Target, UPF0235 protein H7039_15400 from a Bryobacteraceae bacterium: MVELLARLRLEGSLTLTLKVVPKSSCDEVIGFLDNGSLKVKVTAAPDKGKANAAVCALLASAFGVAQSKVELLRGLSSSTKQVRISA

Starting nanobody (VHH): QVQLQESGGGLEQPGGSLRLSCATSGVGFSIFNVGWYRQAPGKQRELVATFIVDDYEVYADFVEGRFTISRDNAKNTVYLQMNGLRPEDTAVYYCHALVIRGGGSSFRPYWGQGTQVTVSS

The predicted pose of the binder on its target:
Amino acid sequence: MVELLARLRLEGSLTLTLKVVPKSSCDEVIGFLDNGSLKVKVTAAPDKGKANAAVCALLASAFGVAQSKVELLRGLSSSTKQVRISA
Amino acid sequence: QVQLQESGGGLEQPGGSLRLSCATSGVGFSIFNVGWYRQAPGKQRELVATFIVDDYEVYADFVEGRFTISRDNAKNTVYLQMNGLRPEDTAVYYCHALVIRGGGSSFRPYWGQGTQVTVSS
């Protein structure tokens, strides 16, 4: 997280690959998997719009940015997603 | 257990001031981020101001220097001083903390219940 935050500030944006687990007991950033994906849990149901919105809200809060600064690039209907976070 | 308790909201006139407080418990030095978000009716929750890690402060553009985040570590309390209030600042203001867990590998968000700020003539 600290290294990602530093990179976001230095470069103005980050692109991350996520592994999303919906319908969890809590929202949480778990950590990186071996393949470099960032694992995240959200309480929202796996319905595309609900889980996608929850993921963007979680990442915005984790990186201290507005939710509009988190953009879902790929994986709208997939548990593997790509996002861009802008400073 | 991590608990966040907001206070200090209320009704104010345009140009007025309020100071919000967020008492934090159960978090100590395990906090990664702590700060303030707000949500107006029909809008998404948006960042107002936050501390990231120990001392890096982030403010939303709409703050325009009117609000100041601060904290008192002896009281485990984070403050938002709100000056030059405008009607568009009307919202529920939430304390937010991102807490480090799992021996430093995971991060969990916690939210307070919210405190209402209303700015009207």
């Amino acid at each position: 997280m600290v290294e990602l935050l530093a990179r976001l500030r230095l470069e103005g944006s980050l692109t991350l690959t996520l592994k999303v687990v919906p319908k969890s007991s809590c929202d949480e950033v778990i950590g990186f998997l071996d393949n470099g994906s960032l694992k995240v849990k959200v309480t929202a149901a796996p319905d595309k719009g609900k889980a996608n919105a929850a993921v963007c809200a979680l990442l915005a809060s984790a990186f201290g940015v507005a939710q509009s600064k988190v953009e879902l690039l790929r994986g709208l209907s997939s548990s593997t997603k790509q996002v861009r976070i802008s400073a | 257990q991590v608990q966040l308790q907001e206070s200090g909201g209320g009704l104010e006139q345009p140009g007025g001031s309020l100071r919000l407080s967020c008492a934090t418990s159960g978090v100590g030095f395990s906090i990664f981020n702590v700060g303030w978000y707000r949500q107006a009716p029909g809008k998404q929750r948006e960042l107002v101001a936050t501390f990231i890690v120990d001392d890096y402060e982030v403010y939303a553009d709409f703050v325009e220097g009117r609000f100041t985040i601060s904290r008192d570590n002896a009281k485990n309390t984070v403050y938002l001083q709100m000056n030059g209030l405008r009607p568009e600042d009307t919202a529920v203001y939430y304390c937010h903390a991102l807490v480090i867990r799992g021996g430093g590998s995971s991060f969990r968000p916690y939210w307070g219940q919210g405190t209402q700020v209303t700015v009207s003539s």

The site on the target combines a strand (D27 to G31) with helical residues (V2, L5, R9, L58, S61, A62) and nearby loops. The nanobody's CDR3 runs along the strand, while CDR1 and CDR2 face the helices. Numbering is sequential along each chain, not by an antibody scheme.

All structures and binding outcomes here are computer predictions, not measurements. Each mutant carries one swap in the nanobody and is compared with the reference, the best design up to that point.

F107A, in CDR3, is predicted to weaken binding. F107 packs against the target's M1 and V29 and makes a backbone hydrogen bond with V29. With alanine the nanobody has no reliable pose, probably because a methyl group covers too little of this hydrophobic patch.

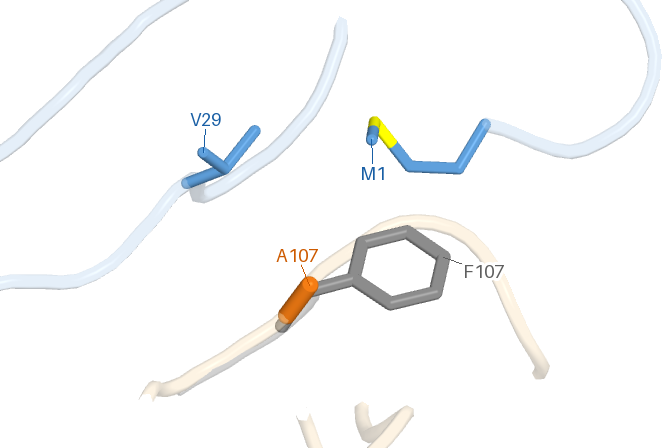
F107A beside target M1 and V29, with the old side chain gray, the new one orange and target residues blue. The close-ups each come from a single predicted structure, whose polar contacts are dashed; the text follows the consensus of the predictions, so the two can differ.

P109E, also in CDR3, is predicted to impair binding. The proline rests on target D27 and L58, whereas the glutamate mutant cannot be placed with confidence. A negative charge may be unwelcome so near the target's acidic D27 and E28.

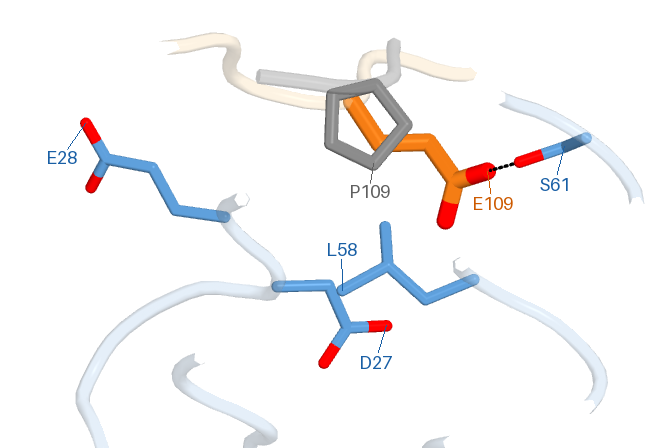
P109E with target D27, E28, L58 and S61.

S105G leaves the modelled interaction about the same. This CDR3 serine only grazes target V29, I30 and G31, and glycine still brushes the latter two, so the side chain seems to contribute little. The reference keeps serine.

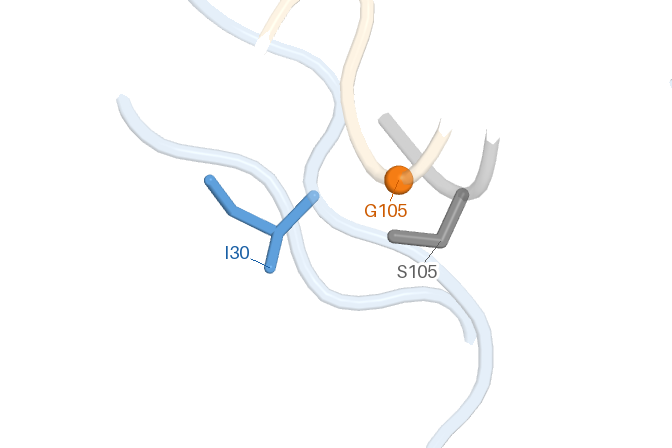
S105G next to target I30.

F107I is predicted to improve binding, and the mutant becomes the reference. Isoleucine keeps the backbone hydrogen bond and the packing with target V29, but gives up M1. The nanobody's Y37 and H96 also come off target S61, and its L47 comes off V65. These losses do not explain the gain, though a branched hydrophobic side chain may suit the strand better than a ring does.

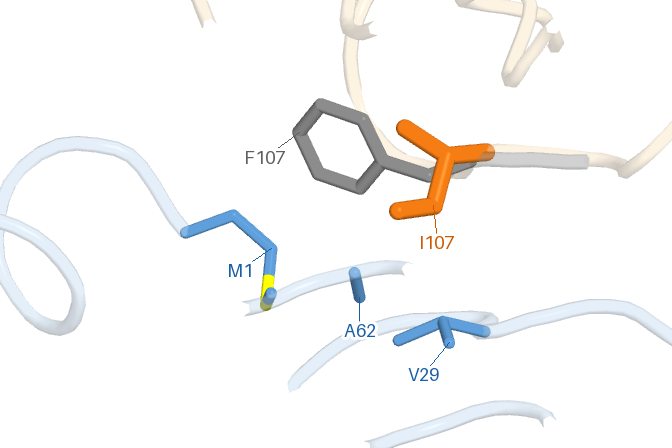
F107I with target M1, V29 and A62.

With R108N, the modelled interaction gets much weaker. This CDR3 arginine packs on target C26 and E28 and forms a salt bridge with E28. Asparagine is short and neutral, so it cannot replace that charge pairing, which probably explains why no dependable pose emerges.

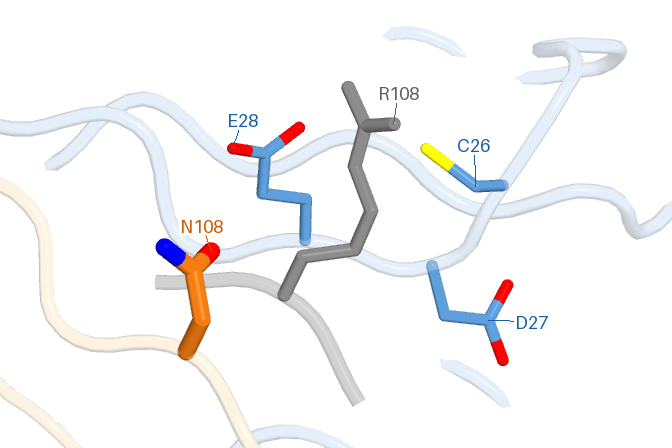
R108N with target C26, D27 and E28.

S106N, in CDR3, is predicted to weaken binding. Like serine, asparagine hydrogen-bonds to target E28 and packs on E28 and I30. However, the neighbouring nanobody residue I107 stops packing on target V29, suggesting that the larger side chain disturbs how the loop lies on the strand.

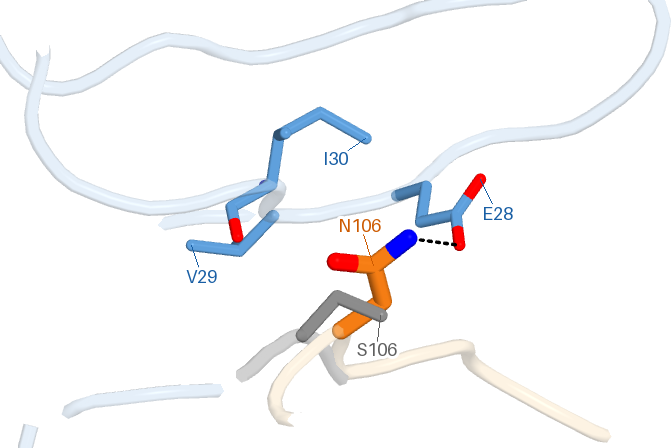
S106N with target E28, V29 and I30.

V58L, in CDR2, is predicted to impair binding severely. The valine makes only glancing contact with target G64, yet the leucine mutant has no trustworthy pose. So light a contact offers little explanation, although leucine may need more room than is available.

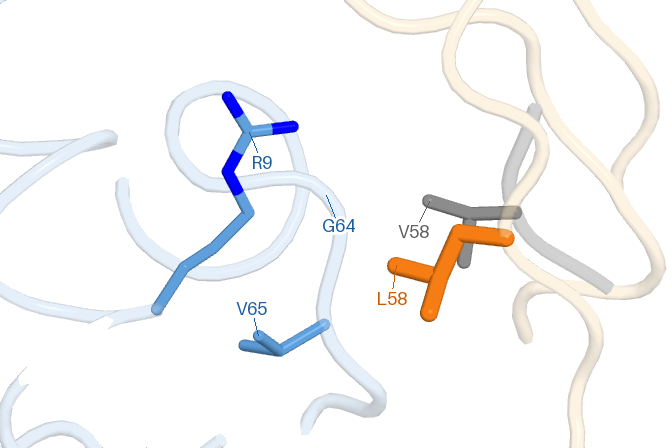
V58L with target R9, G64 and V65.

For N33D, in CDR1, the modelled interaction is far weaker. N33 hydrogen-bonds to the backbone of target S61 and A62, while the placement of the aspartate mutant is uncertain. Carbonyl oxygens exposed at the end of a helix would welcome an amide donor and repel a carboxylate, which is a likely cause.

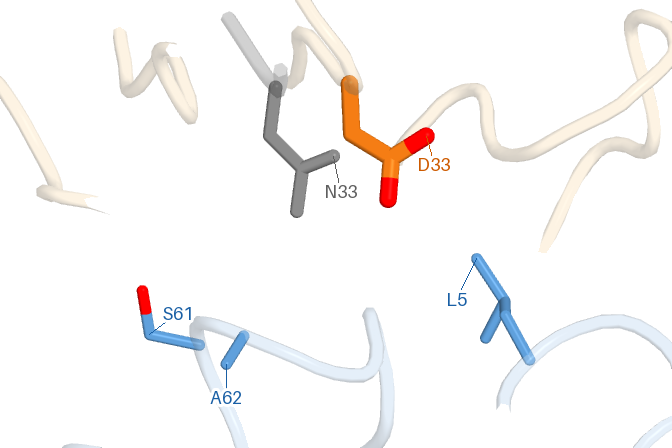
N33D with target L5, S61 and A62.

L98I, in CDR3, is predicted to weaken binding sharply. Leucine packs on target A62, and its isomer yields no convincing pose. Size and hydrophobicity hardly change, so shape is the likely issue: isoleucine branches closer to the backbone and may fit poorly here.

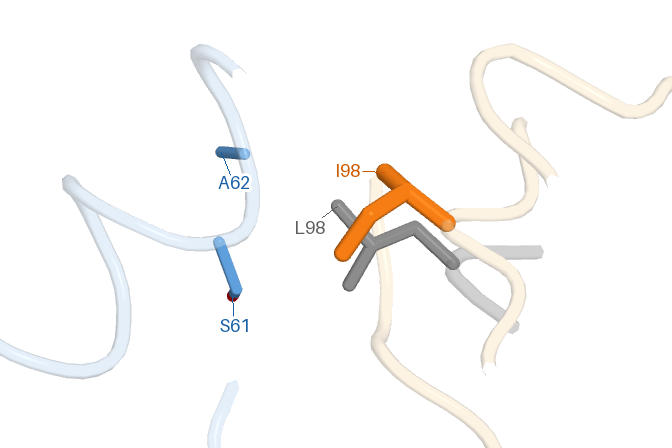
L98I with target S61 and A62.

Y56D, in CDR2, makes the modelled interaction weaker. Tyrosine packs on target R9, and aspartate keeps contact with it while adding a salt bridge. That charge pair evidently does not make up for the ring, perhaps because an aromatic face covers arginine better and costs less to strip of water.

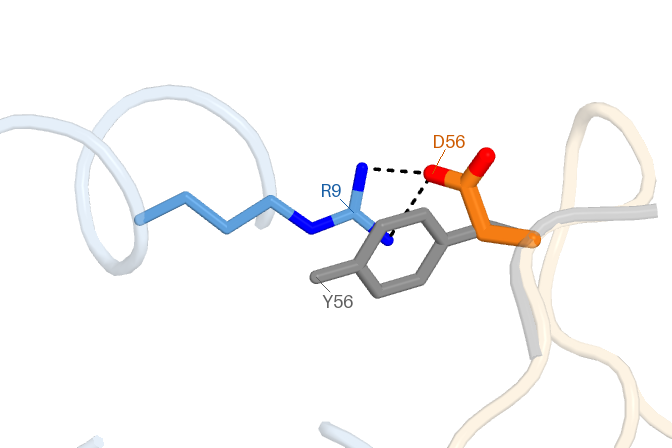
Y56D beside target R9.

S106F is predicted to impair binding greatly. Serine's hydroxyl can hydrogen-bond with target E28 while fitting against I30. Phenylalanine has no polar group and is much bulkier, and the mutant finds no secure placement on the target.

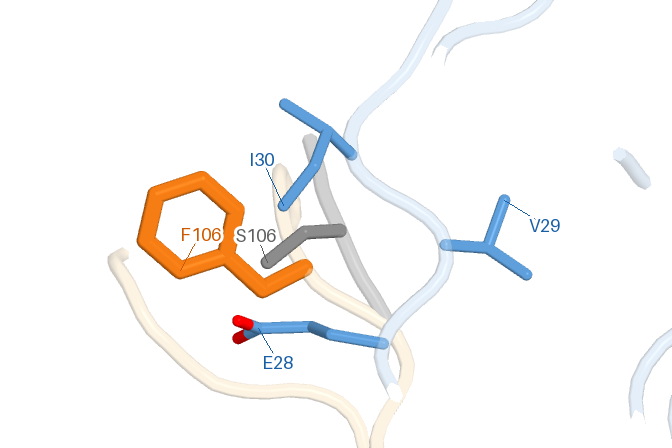
S106F with target E28, V29 and I30.

With S106Y, the modelled interaction also gets much weaker. Tyrosine offers a hydroxyl, but far from where serine presents one to target E28, and the pose is again unreliable. All three larger replacements fare worse than serine, which points to limited space.

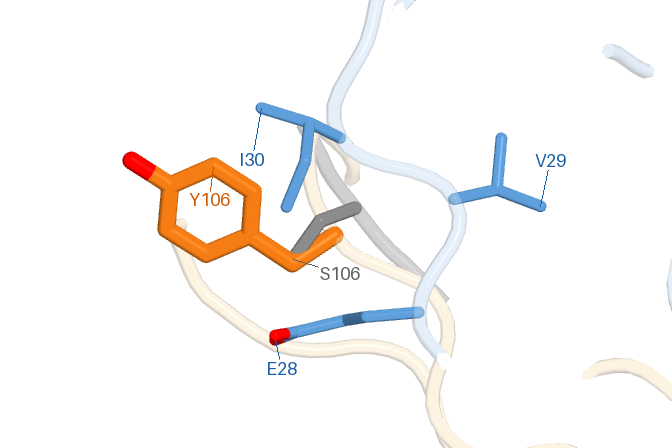
S106Y with target E28, V29 and I30.

P109Q is predicted to strengthen binding, and it joins F107I in the reference. Glutamine keeps proline's packing on target D27 and L58 and adds hydrogen bonds to D27 and S61. It also has the backbone NH that proline lacks, and a backbone hydrogen bond with D27 appears. The nanobody's N33 loses its bond to target A62. Glutamate has that NH too but fared poorly in the earlier reference, so the neutral amide probably matters.

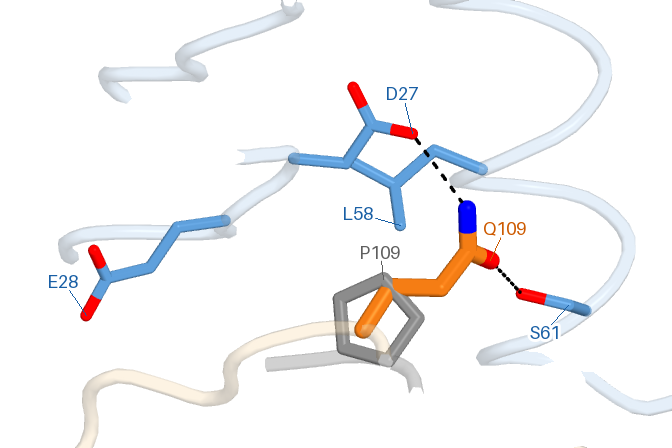
P109Q with target D27, E28, L58 and S61.

V53N, in CDR2, is predicted to improve binding and is carried into the reference. Both valine and asparagine only skim target V2 and L5. Elsewhere in the nanobody, N33 regains its hydrogen bond to the backbone of target A62, and I107 now packs on target M1. The benefit may therefore be indirect, arising from a small change in how the loops sit.

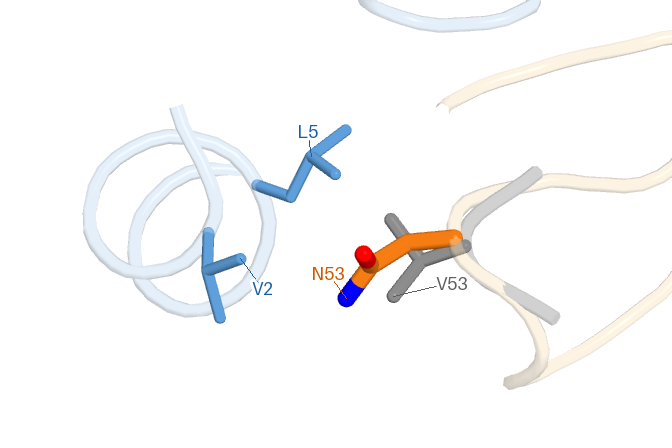
V53N with target V2 and L5.

I107F, which restores the starting residue, is predicted to weaken binding. Both side chains pack on target M1, the backbone hydrogen bond with V29 persists, and the nanobody's F32 even gains contact with target V2. The contacts do not account for the decline, but isoleucine is now preferred in two backgrounds and stays.

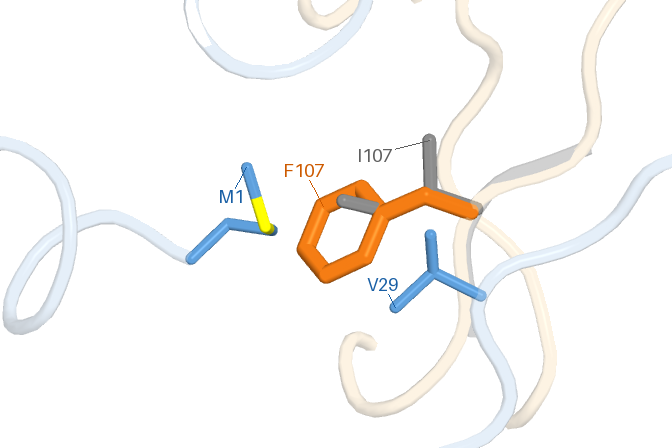
I107F with target M1 and V29.

S30R, in CDR1, has no appreciable effect on predicted binding. Neither serine nor arginine holds a lasting contact with the target, so the added charge appears to have no partner. The reference is unchanged.

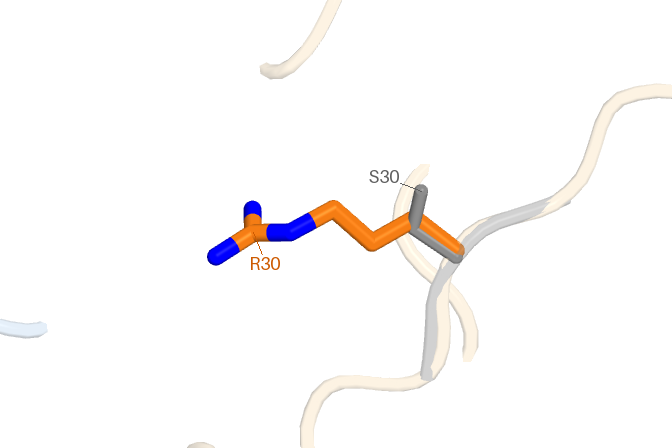
S30R, with no target residue near enough to be drawn.

N33D, made this time in the reference carrying three swaps, is again predicted to impair binding severely. Asparagine bonds to the backbone of target S61 and A62, and aspartate once more leaves the pose in doubt. The gains elsewhere do not seem to relieve the need for a donor here.

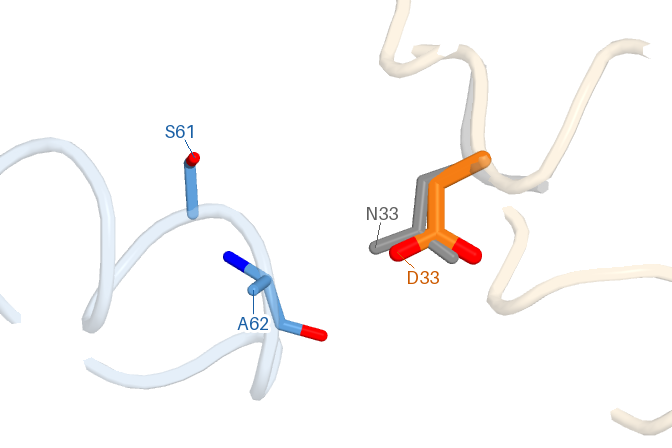
N33D laid onto the earlier design's pose, with target S61 and A62.

The best design overall carries V53N, F107I and P109Q. It is predicted to bind far more strongly than the starting nanobody, although confidence in its modelled interface is only moderate.

Final nanobody: QVQLQESGGGLEQPGGSLRLSCATSGVGFSIFNVGWYRQAPGKQRELVATFINDDYEVYADFVEGRFTISRDNAKNTVYLQMNGLRPEDTAVYYCHALVIRGGGSSIRQYWGQGTQVTVSS

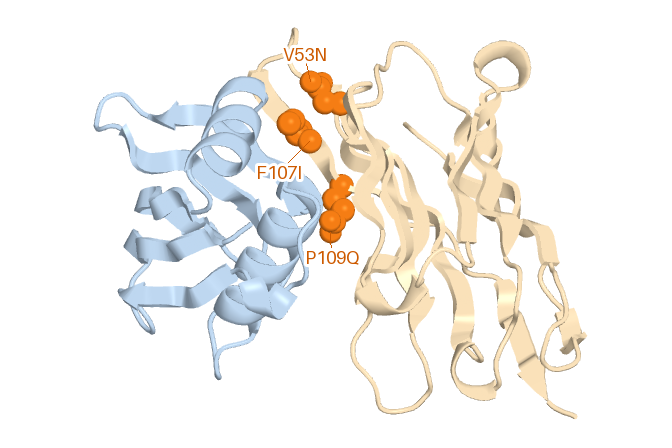
The final complex, with the target pale blue, the nanobody pale orange and the side chains that differ from the start as orange spheres.

Along the target's strand, the predictions favor a CDR3 that makes backbone hydrogen bonds to V29 and D27 from nanobody positions 107 and 109. They favor a small serine at 106 and a positive arginine at 108, both engaging target E28. Position 107 does best with hydrophobic isoleucine, near target M1, and 109 with glutamine, whose neutral amide can bond to target D27 and S61.

At the helices, they favor asparagine at nanobody position 33 for the backbone of target S61 and A62, leucine at 98 against A62, and tyrosine at 56 against R9. At the margins, asparagine is preferred at 53 and valine at 58, while 30 and 105 tolerate the swaps tried. The nanobody's F32 and I52 pack on target L5 but were not varied.

The changes to avoid are acidic side chains at nanobody positions 33, 56 and 109, extra bulk at 106, alanine or phenylalanine in place of isoleucine at 107, and loss of the arginine at 108. Even conservative hydrophobic swaps at 58 and 98 carry a large predicted cost.